Client: The target is a 4Fe-4S Mo/W bis-MGD-type domain-containing protein from the Terrabacteria group: MKKFTCIVCPVSCNLSVEEKDGEITVSGNQCKRGLNFGINEYSHPVRILTTTLKTVNGSIRRVPVISTGEVPKDKLKAIVKELYKVSVPCPIKRGDVIVKNINNTGVDIIATRTIS

The starting antibody Fv, numbered sequentially along each chain, is: VH: QVQLQESGPGLVKPSETLSLTCTVSGFSVSDGWWHWVRQAPGKGLEWLGVIILGDLPFYNTPFTSRLTISVDTSKNQFSLKLSSVTAADTAVYYCARGLGSAMGHWGQGTLVTVSS VL: EIVLTQSPDFQSVTPKEKVTITCRASQSVYGYLHWYQQKPDQSPKLLIKHVSTLMSGIPSRFSGSGSGTDFTLTINSLEAEDAATYYCQQGSGILRTFGQGTKLEIK

This is the structural model for those sequences.
């Protein structure tokens, strides 16, 4: 069960979202928009992560990176903290894997730019 | 309302290059993830590769020497070239837009036959 | 390469019955397992993403479950329109792979 504060109307309902036997149920909503909000928040684990990391001996001080898949929302803070400890030795090629299996998510972090 | 449409020759001779284009509307081909998938007659789906951020391609292992995926931003299109084709490359070819690690929007598919 | 093996390859099913299709991965794909429906002469359609999240417009009789290496697609009361081929797909890492497919027919 996950809890959210609905932001789609002035009532600001406290939502409880639960999945049982593949069915998502939302409670605490007072309108259909709150129901849809709860389903969407539960159903969207997160987006593709993009950020920049510090380079070492690079022609540019930071390299842009992207995740190879969506990372879970509840792991984002830990993933970002882990990533910002990483310094990327240059040269690095666009597409090179910088971090494999970040935070045991199965997702890699790759460079989106070549830095010499 | 993202829409994808495959186009290209339906017949290709053995040893030549198969070339297809996917025209994208409703979203910029320079953003996101753009996949090619094929399906031989009576067979399952086979992922060929992806191009991300307009110019960063990744190819399925069997195709790394024969496959090129590229983007034409002025036409909002992405393309597939598969060199040295054989009868085994006869398939319906689909383009698709990534949704995280899944593929959420698909073209209608185009049959390419490799025959003398 | 992560291999996905579906079971069964083919099933003939009576309407209103419960159908279960399994997908087994050769190594953990974590929660990056997705299900597609493909009707004859049509493009694949994403049904479920991330194991259990139904896509908008997909009937609630469809559900997904599982974790790690073992995943299940369930159709809780089969309708005639559900006759199709079903594929699992993994997106762990950059390379995607599909299962071999499961064809459902209505008896």
């Amino acid at each position: 069960m996950k809890k959210f504060t609905c932001i789609v109307c002035p009532v600001s309902c406290n939502l409880s979202v639960e999945e049982k036997d593949g069915e998502i149920t939302v409670s605490g909503n007072q309108c259909k928009r709150g129901l849809n909000f709860g389903i969407n928040e539960y159903s969207h684990p997160v987006r593709i992560l993009t950020t920049t990391l510090k380079t070492v001996n690079g022609s540019i001080r930071r390299v842009p990176v992207i995740s190879t898949g969506e990372v879970p929302k509840d792991k984002l803070k830990a993933i970002v903290k882990e990533l910002y400890k990483v310094s990327v030795p240059c040269p690095i090629k666009r597409g090179d894997v910088i971090v494999k299996n970040i935070n045991n998510t199965g997702v890699d972090i790759i460079a989106t730019r070549t830095i010499s | 309302q993202v829409q994808l449409q495959e186009s290209g020759p339906g017949l290709v001779k053995p040893s030549e290059t198969l070339s297809l284009t996917c025209t994208v509307s409703g979203f910029s081909v320079s953003d996101g993830w753009w996949h090619w998938v094929r399906q031989a007659p009576g067979k399952g789906l086979e992922w060929l590769g992806v191009i991300i951020l307009g110019d960063l391609p990744f190819y399925n292992t069997p195709f790394t020497s024969r496959l090129t995926i590229s983007v034409d931003t002025s036409k909002n299109q992405f393309s597939l070239k598969l060199s040295s084709v054989t009868a085994a490359d006869t398939a319906v070819y689909y383009c698709a837009r990534g949704l995280g690690s899944a593929m959420g929007h698909w073209g209608q598919g185009t049959l390419v036959t490799v025959s003398s | 390469e992560i291999v996905l093996t579906q079971s069964p390859d083919f099933q003939s099913v009576t309407p209103k019955e419960k159908v279960t299709i399994t997908c087994r991965a050769s190594q953990s794909v974590y929660g990056y397992l997705h299900w597609y429906q493909q009707k004859p002469d049509q493009s694949p359609k994403l049904l479920i993403k991330h194991v259990s999240t139904l896509m908008s417009g997909i009937p609630s009789r469809f559900s997904g479950s599982g974790s790690g290496t073992d995943f299940t697609l369930t159709i809780n009361s089969l309708e005639a329109e559900d006759a199709a081929t079903y594929y699992c797909q993994q997106g762990s890492g950059i390379l995607r792979t599909f299962g071999q497919g499961t064809k459902l027919e209505i008896k």

Consultant: These structures and binding effects are model predictions, and experiments might show otherwise.

Client: What does light S52Y+G93Q do? Light S52 has no steady contact, while light G93 hydrogen-bonds to target G106, backbone to backbone.

Consultant: It scores below the start, our baseline, with no reliable pose. That close backbone approach may leave little room for glutamine.

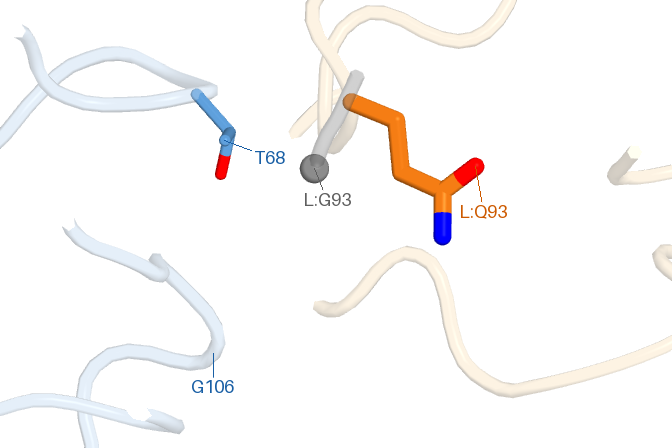
Light G93Q near target T68 and G106, with the old side chain gray, the new orange and target residues blue. Throughout, dashed lines are the polar contacts of just the one model drawn; only those that persist from model to model count as bonds in the text.

Client: And heavy L53F + light Y32F? Heavy L53 touches target I66; light Y32 touches target E70 and V107, hydrogen-bonding to E70's backbone.

Consultant: The predicted effect is negative, and the pose uncertain. Either the added bulk or the missing hydroxyl could be responsible.

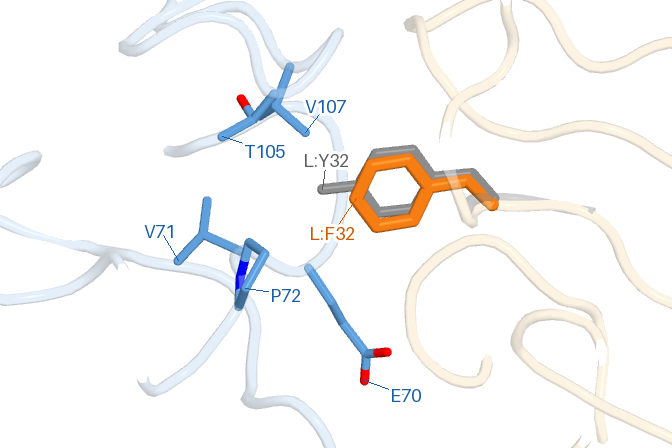
Light Y32F, overlaid on the baseline pose, near target E70 and V107.

Client: Heavy L56V + light Y30L? Heavy L56 rests against target R94 and T112; light Y30 hydrogen-bonds to target N101 and covers N104 through G106.

Consultant: This mutant is predicted to bind more weakly. Its contacts are unresolved, but both smaller side chains may cover less surface.

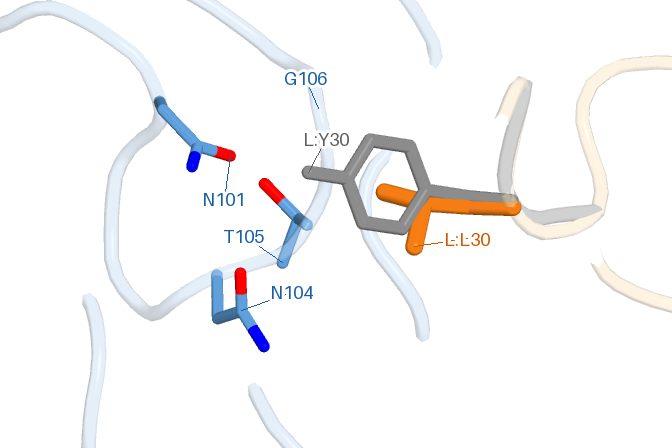
Light Y30L, overlaid on the baseline pose, near target N101 and T105.

Client: Heavy D55E+L56K? Heavy D55 forms a salt bridge with target R94, which heavy L56 also touches.

Consultant: It scores below the baseline, without a dependable pose. Glutamate keeps the charge but reaches farther, and lysine may repel target R94.

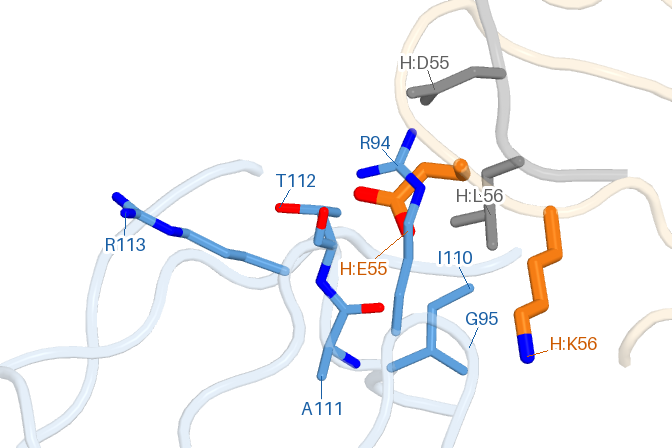
Heavy D55E+L56K, overlaid on the baseline pose, near target R94 and T112.

Client: What about heavy L99W + light Y30H+I94L? Heavy L99 lacks steady contacts, light Y30 covers the target's N101 loop, and light I94 touches target T68.

Consultant: It is predicted to bind more tightly and becomes the baseline. Heavy W99 grazes target I48 and E70, light H30 keeps loop packing without the hydrogen bond, and light L94 still meets target T68. Heavy S101 gains a hydrogen bond to target E70, which may help, though no swap is isolated.

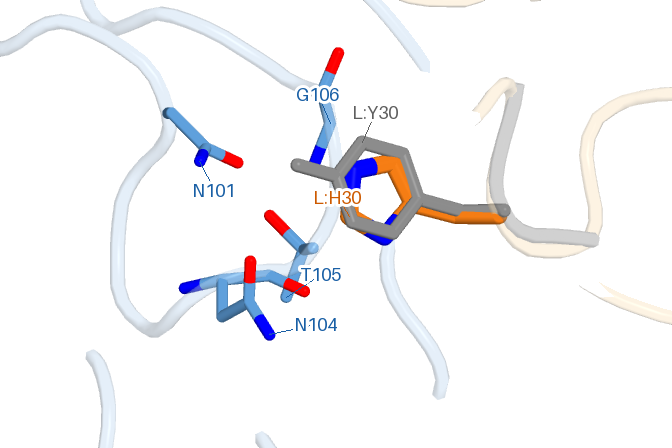
Light Y30H near target N101, N104, T105 and G106.

Client: Heavy D55S + light H50I+G93D? The old residues bond to target R94, E70 and G106, respectively.

Consultant: The predicted effect is strongly negative. No trustworthy pose emerges, but removing two bonding side chains and crowding the glycine site could each hurt.

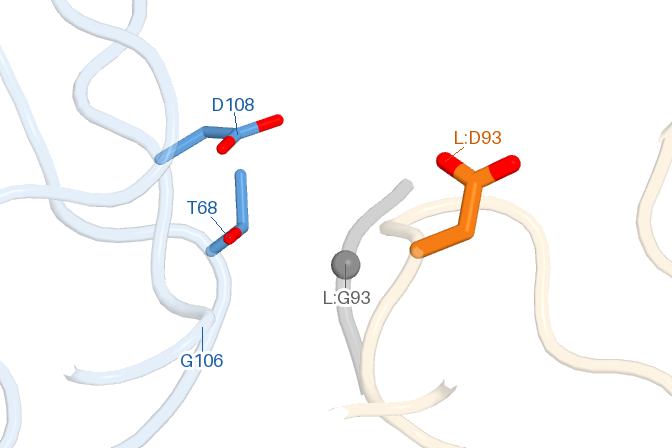
Light G93D near target T68, G106 and D108.

Client: Heavy D55E+S101H + light H30S? Heavy D55 and S101 bond to target R94 and E70, respectively; light H30 covers target N104 through G106.

Consultant: It scores far below the baseline, with its placement unclear. Losing the ring on the loop or crowding target E70 might contribute.

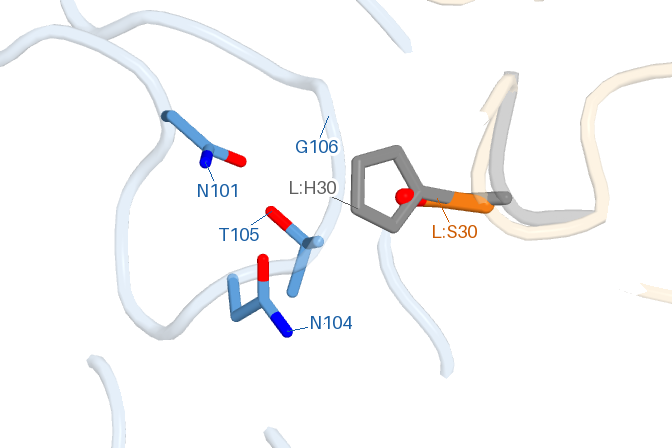
Light H30S, overlaid on the baseline pose, near target N104 and T105.

Client: Light H30Y+Y32Q? Light H30 lies on that same loop, and light Y32 contacts target E70 and V107.

Consultant: This mutant is predicted to bind much more tightly and becomes the baseline. Light Y30 regains its bond to target N101, while light Q32 hydrogen-bonds to target T105's backbone and touches G106. Target E70 trades hydrogen bonds with heavy S101 and light H50 for a salt bridge with light K49, and light G93's backbone bonds to target T68. Together, the swaps plausibly grip the loop better.

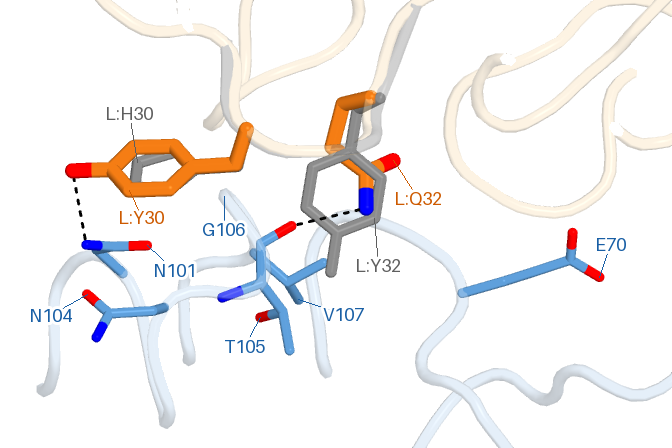
Light H30Y+Y32Q near target N101 and T105, with the old binder overlaid on the new pose.

Client: Light S92Y+G93R? Both old residues hydrogen-bond to target G106's backbone, and the glycine also to target T68.

Consultant: It scores far below the baseline and lacks a reliable pose. Two bulky residues probably obstruct this close approach.

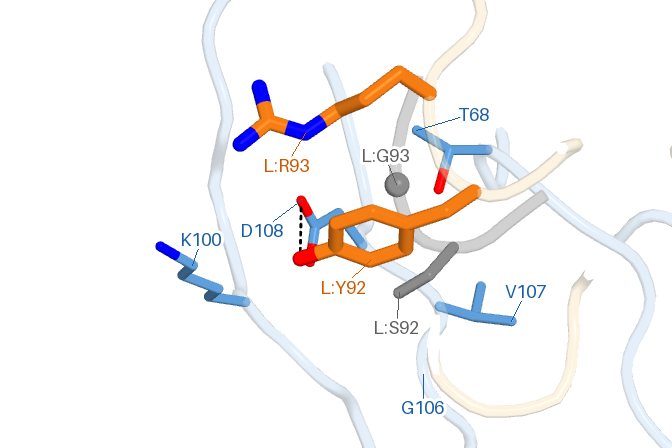
Light S92Y+G93R near target T68 and G106.

Client: Light S56T+R96L? Light S56 has no steady partner; light R96 hydrogen-bonds to target T68's backbone.

Consultant: The predicted effect is neutral, so the baseline stays. Neither new residue makes steady contact, and light G93 also loses its bond to target T68, suggesting those bonds are dispensable.

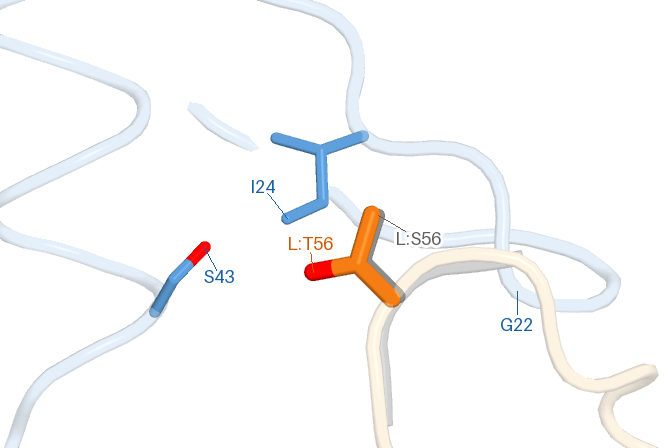
Light S56T with target G22, I24 and S43, the old binder overlaid on the new pose.

Client: Heavy W33F + light L94I? Both old residues touch target T68, and the leucine also reaches target I110.

Consultant: It scores level with the baseline and is not kept. Both replacements touch target T68, and heavy F33 adds target I48, so similar hydrophobic shapes seem acceptable.

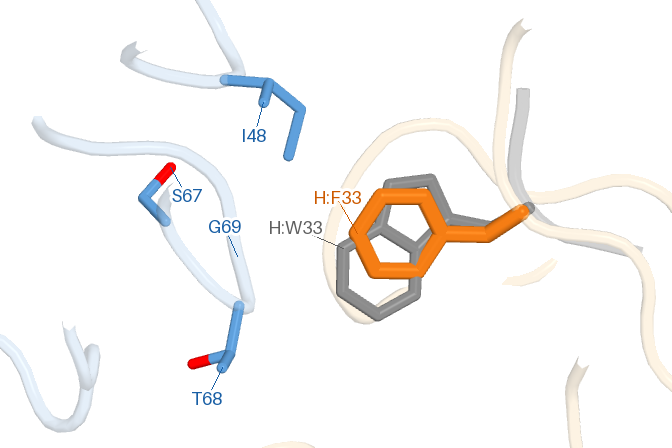
Heavy W33F near target I48 and T68.

Client: Heavy F27Y+L56R? Heavy F27 makes no lasting contact; heavy L56 lies against target R94 and G95.

Consultant: It is predicted to bind much more weakly. The pose shifts, heavy R56 meets target T112, and heavy D55 loses its salt bridge, while heavy Y27 stays unengaged. Repulsion from target R94 is a likely cause.

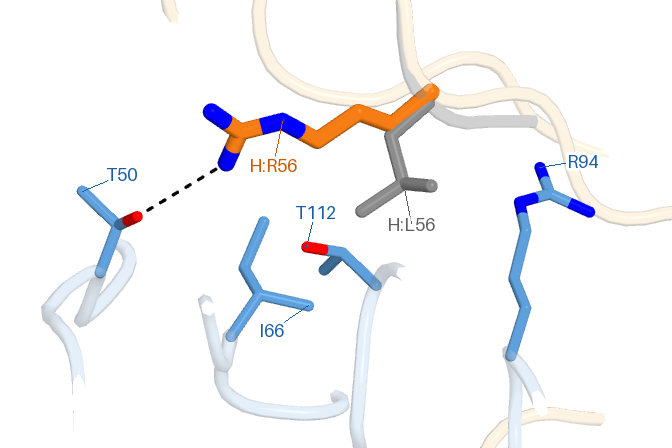
Heavy L56R near target R94 and T112, with the old binder overlaid on the new pose.

Client: Light Y30L+G31N+Q32V? Light Y30 bonds to target N101, light G31 brushes target T105, and light Q32 bonds to that threonine's backbone.

Consultant: The predicted effect is strongly negative. In a shifted pose, light L30 touches only target T105, light N31 has no steady partner, and light V32 grazes target E70. Light K49's salt bridge also goes. The aliphatic replacements cannot supply the loop's hydrogen bonds, which probably matters.

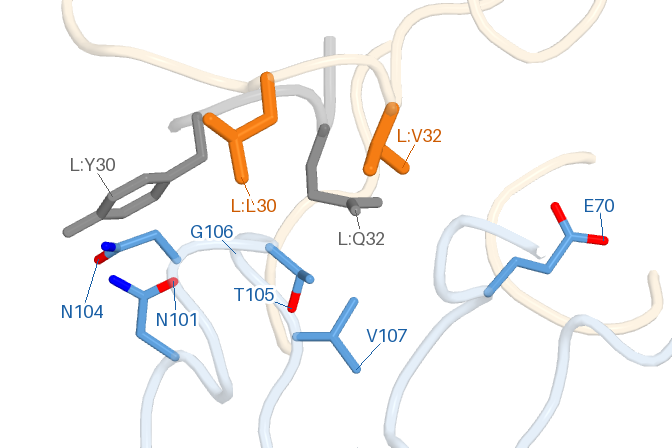
Light Y30L+Q32V near target E70, N101 and T105.

Client: Heavy G26S + light K49N+H50Q? Heavy G26 lacks steady contacts; light K49 pairs with target E70, which light H50 touches.

Consultant: Predicted binding is about unchanged, and the baseline stands. The pose shifts, but light N49 hydrogen-bonds to target E70 and light Q50 rests against it, so neutral polar partners may suffice.

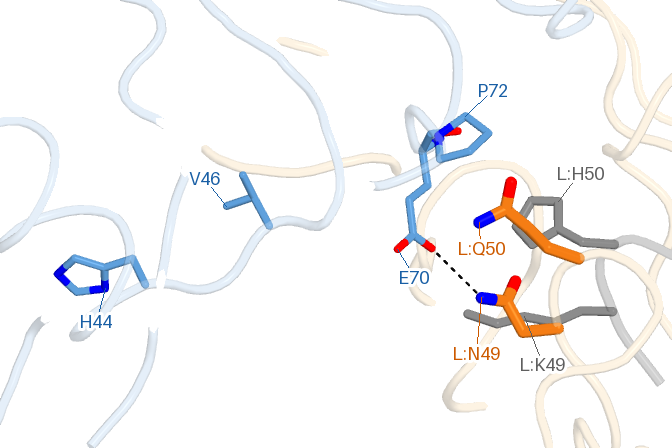
Light K49N+H50Q near target V46 and E70.

Client: Heavy W99L + light G93S? Heavy W99 touches target I48; light G93 bonds to target T68 and G106.

Consultant: It scores below the baseline. Heavy L99 only skims target E70, and light S93 loses both bonds, suggesting even serine fits poorly there.

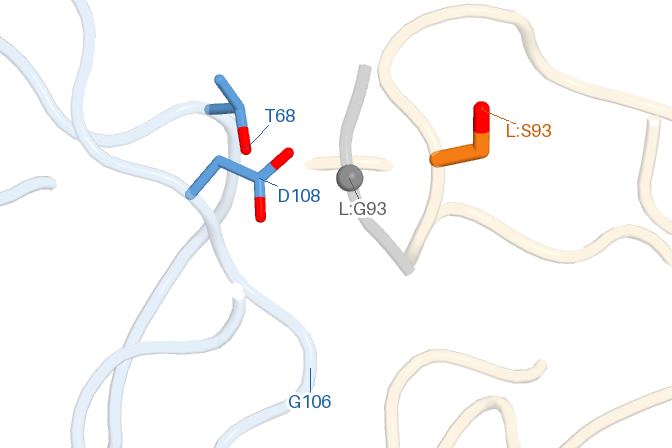
Light G93S near target T68 and G106.

Client: Heavy G100H + light Q32A? Heavy G100 brushes target I48 and T68 through E70; light Q32 holds target T105 and G106.

Consultant: This mutant is predicted to bind far more weakly. The pose moves, heavy H100 hydrogen-bonds to target E70, light K49's salt bridge breaks, and light A32 loses the loop. Crowding and the lost glutamine bond could both contribute.

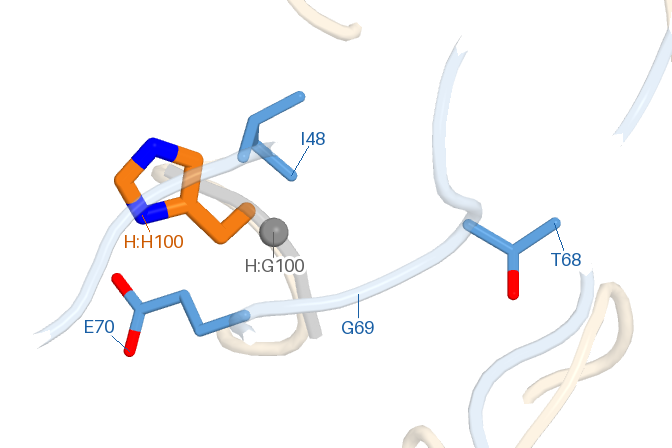
Heavy G100H near target I48 and E70.

Client: Light G91S+L94I? Light G91 grazes target G106; light L94 touches target T68 and I110.

Consultant: It scores above the baseline and replaces it. Light S91 still only grazes target G106, and light I94 keeps just T68, so local contacts don't explain the gain. Heavy S101's added hydrogen bond to target E70's backbone may help.

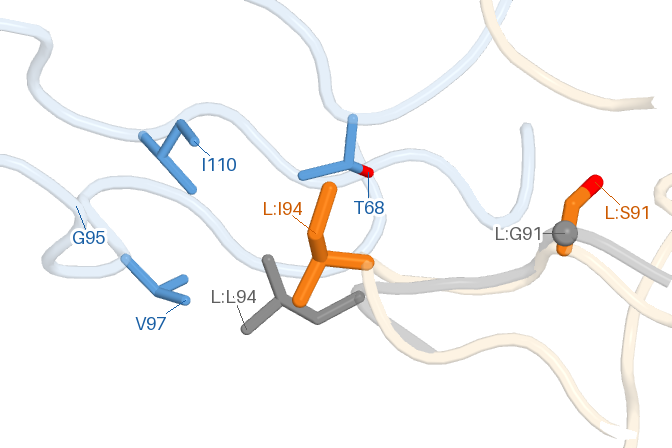
Light G91S+L94I with target T68 and I110.

Client: Heavy W99L + light Y30F? Heavy W99 skims target I48 and E70; light Y30 bonds to target N101 and covers its loop.

Consultant: The predicted effect is neutral, leaving the baseline in place. Heavy L99 meets target E70, and light F30 keeps the packing without the bond, so the ring seems more important than its hydroxyl. This also points to light G93S as the earlier liability beside heavy W99L.

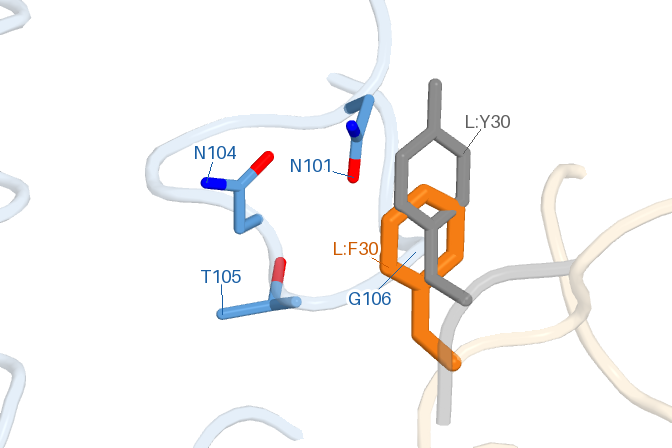
Light Y30F near target N101 and T105.

Client: Which design ranks highest overall?

Consultant: The one carrying heavy L99W + light Y32Q+G91S relative to the start, predicted to bind much more tightly, with a confident interface: VH: QVQLQESGPGLVKPSETLSLTCTVSGFSVSDGWWHWVRQAPGKGLEWLGVIILGDLPFYNTPFTSRLTISVDTSKNQFSLKLSSVTAADTAVYYCARGWGSAMGHWGQGTLVTVSS VL: EIVLTQSPDFQSVTPKEKVTITCRASQSVYGQLHWYQQKPDQSPKLLIKHVSTLMSGIPSRFSGSGSGTDFTLTINSLEAEDAATYYCQQSSGILRTFGQGTKLEIK

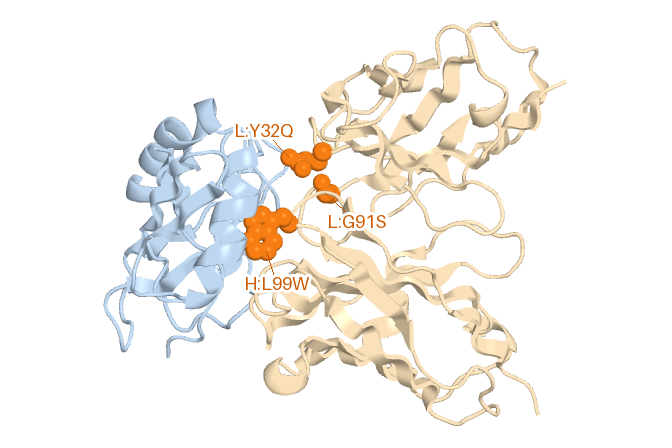
The final complex, target pale blue and binder pale orange, with side chains differing from the start as orange spheres.

Client: What does this target want from a binder?

Consultant: The predictions favor holding the target's N101 to G106 loop with tyrosine or phenylalanine at light 30, glutamine at light 32, and small light S92 and G93 against its backbone. Around target R94, they favor acidic heavy D55 beside hydrophobic heavy L56 and F58. Target T68 accepts an aromatic at heavy 33 and leucine or isoleucine at light 94, the latter paired with light S91 in the best design. Target E70 tolerates different polar partners at light 49 and 50.

They disfavor replacing light G93, putting positive charge at heavy 56, and using aliphatic residues at light 30 and 32, although these lessons are inferred from combined swaps.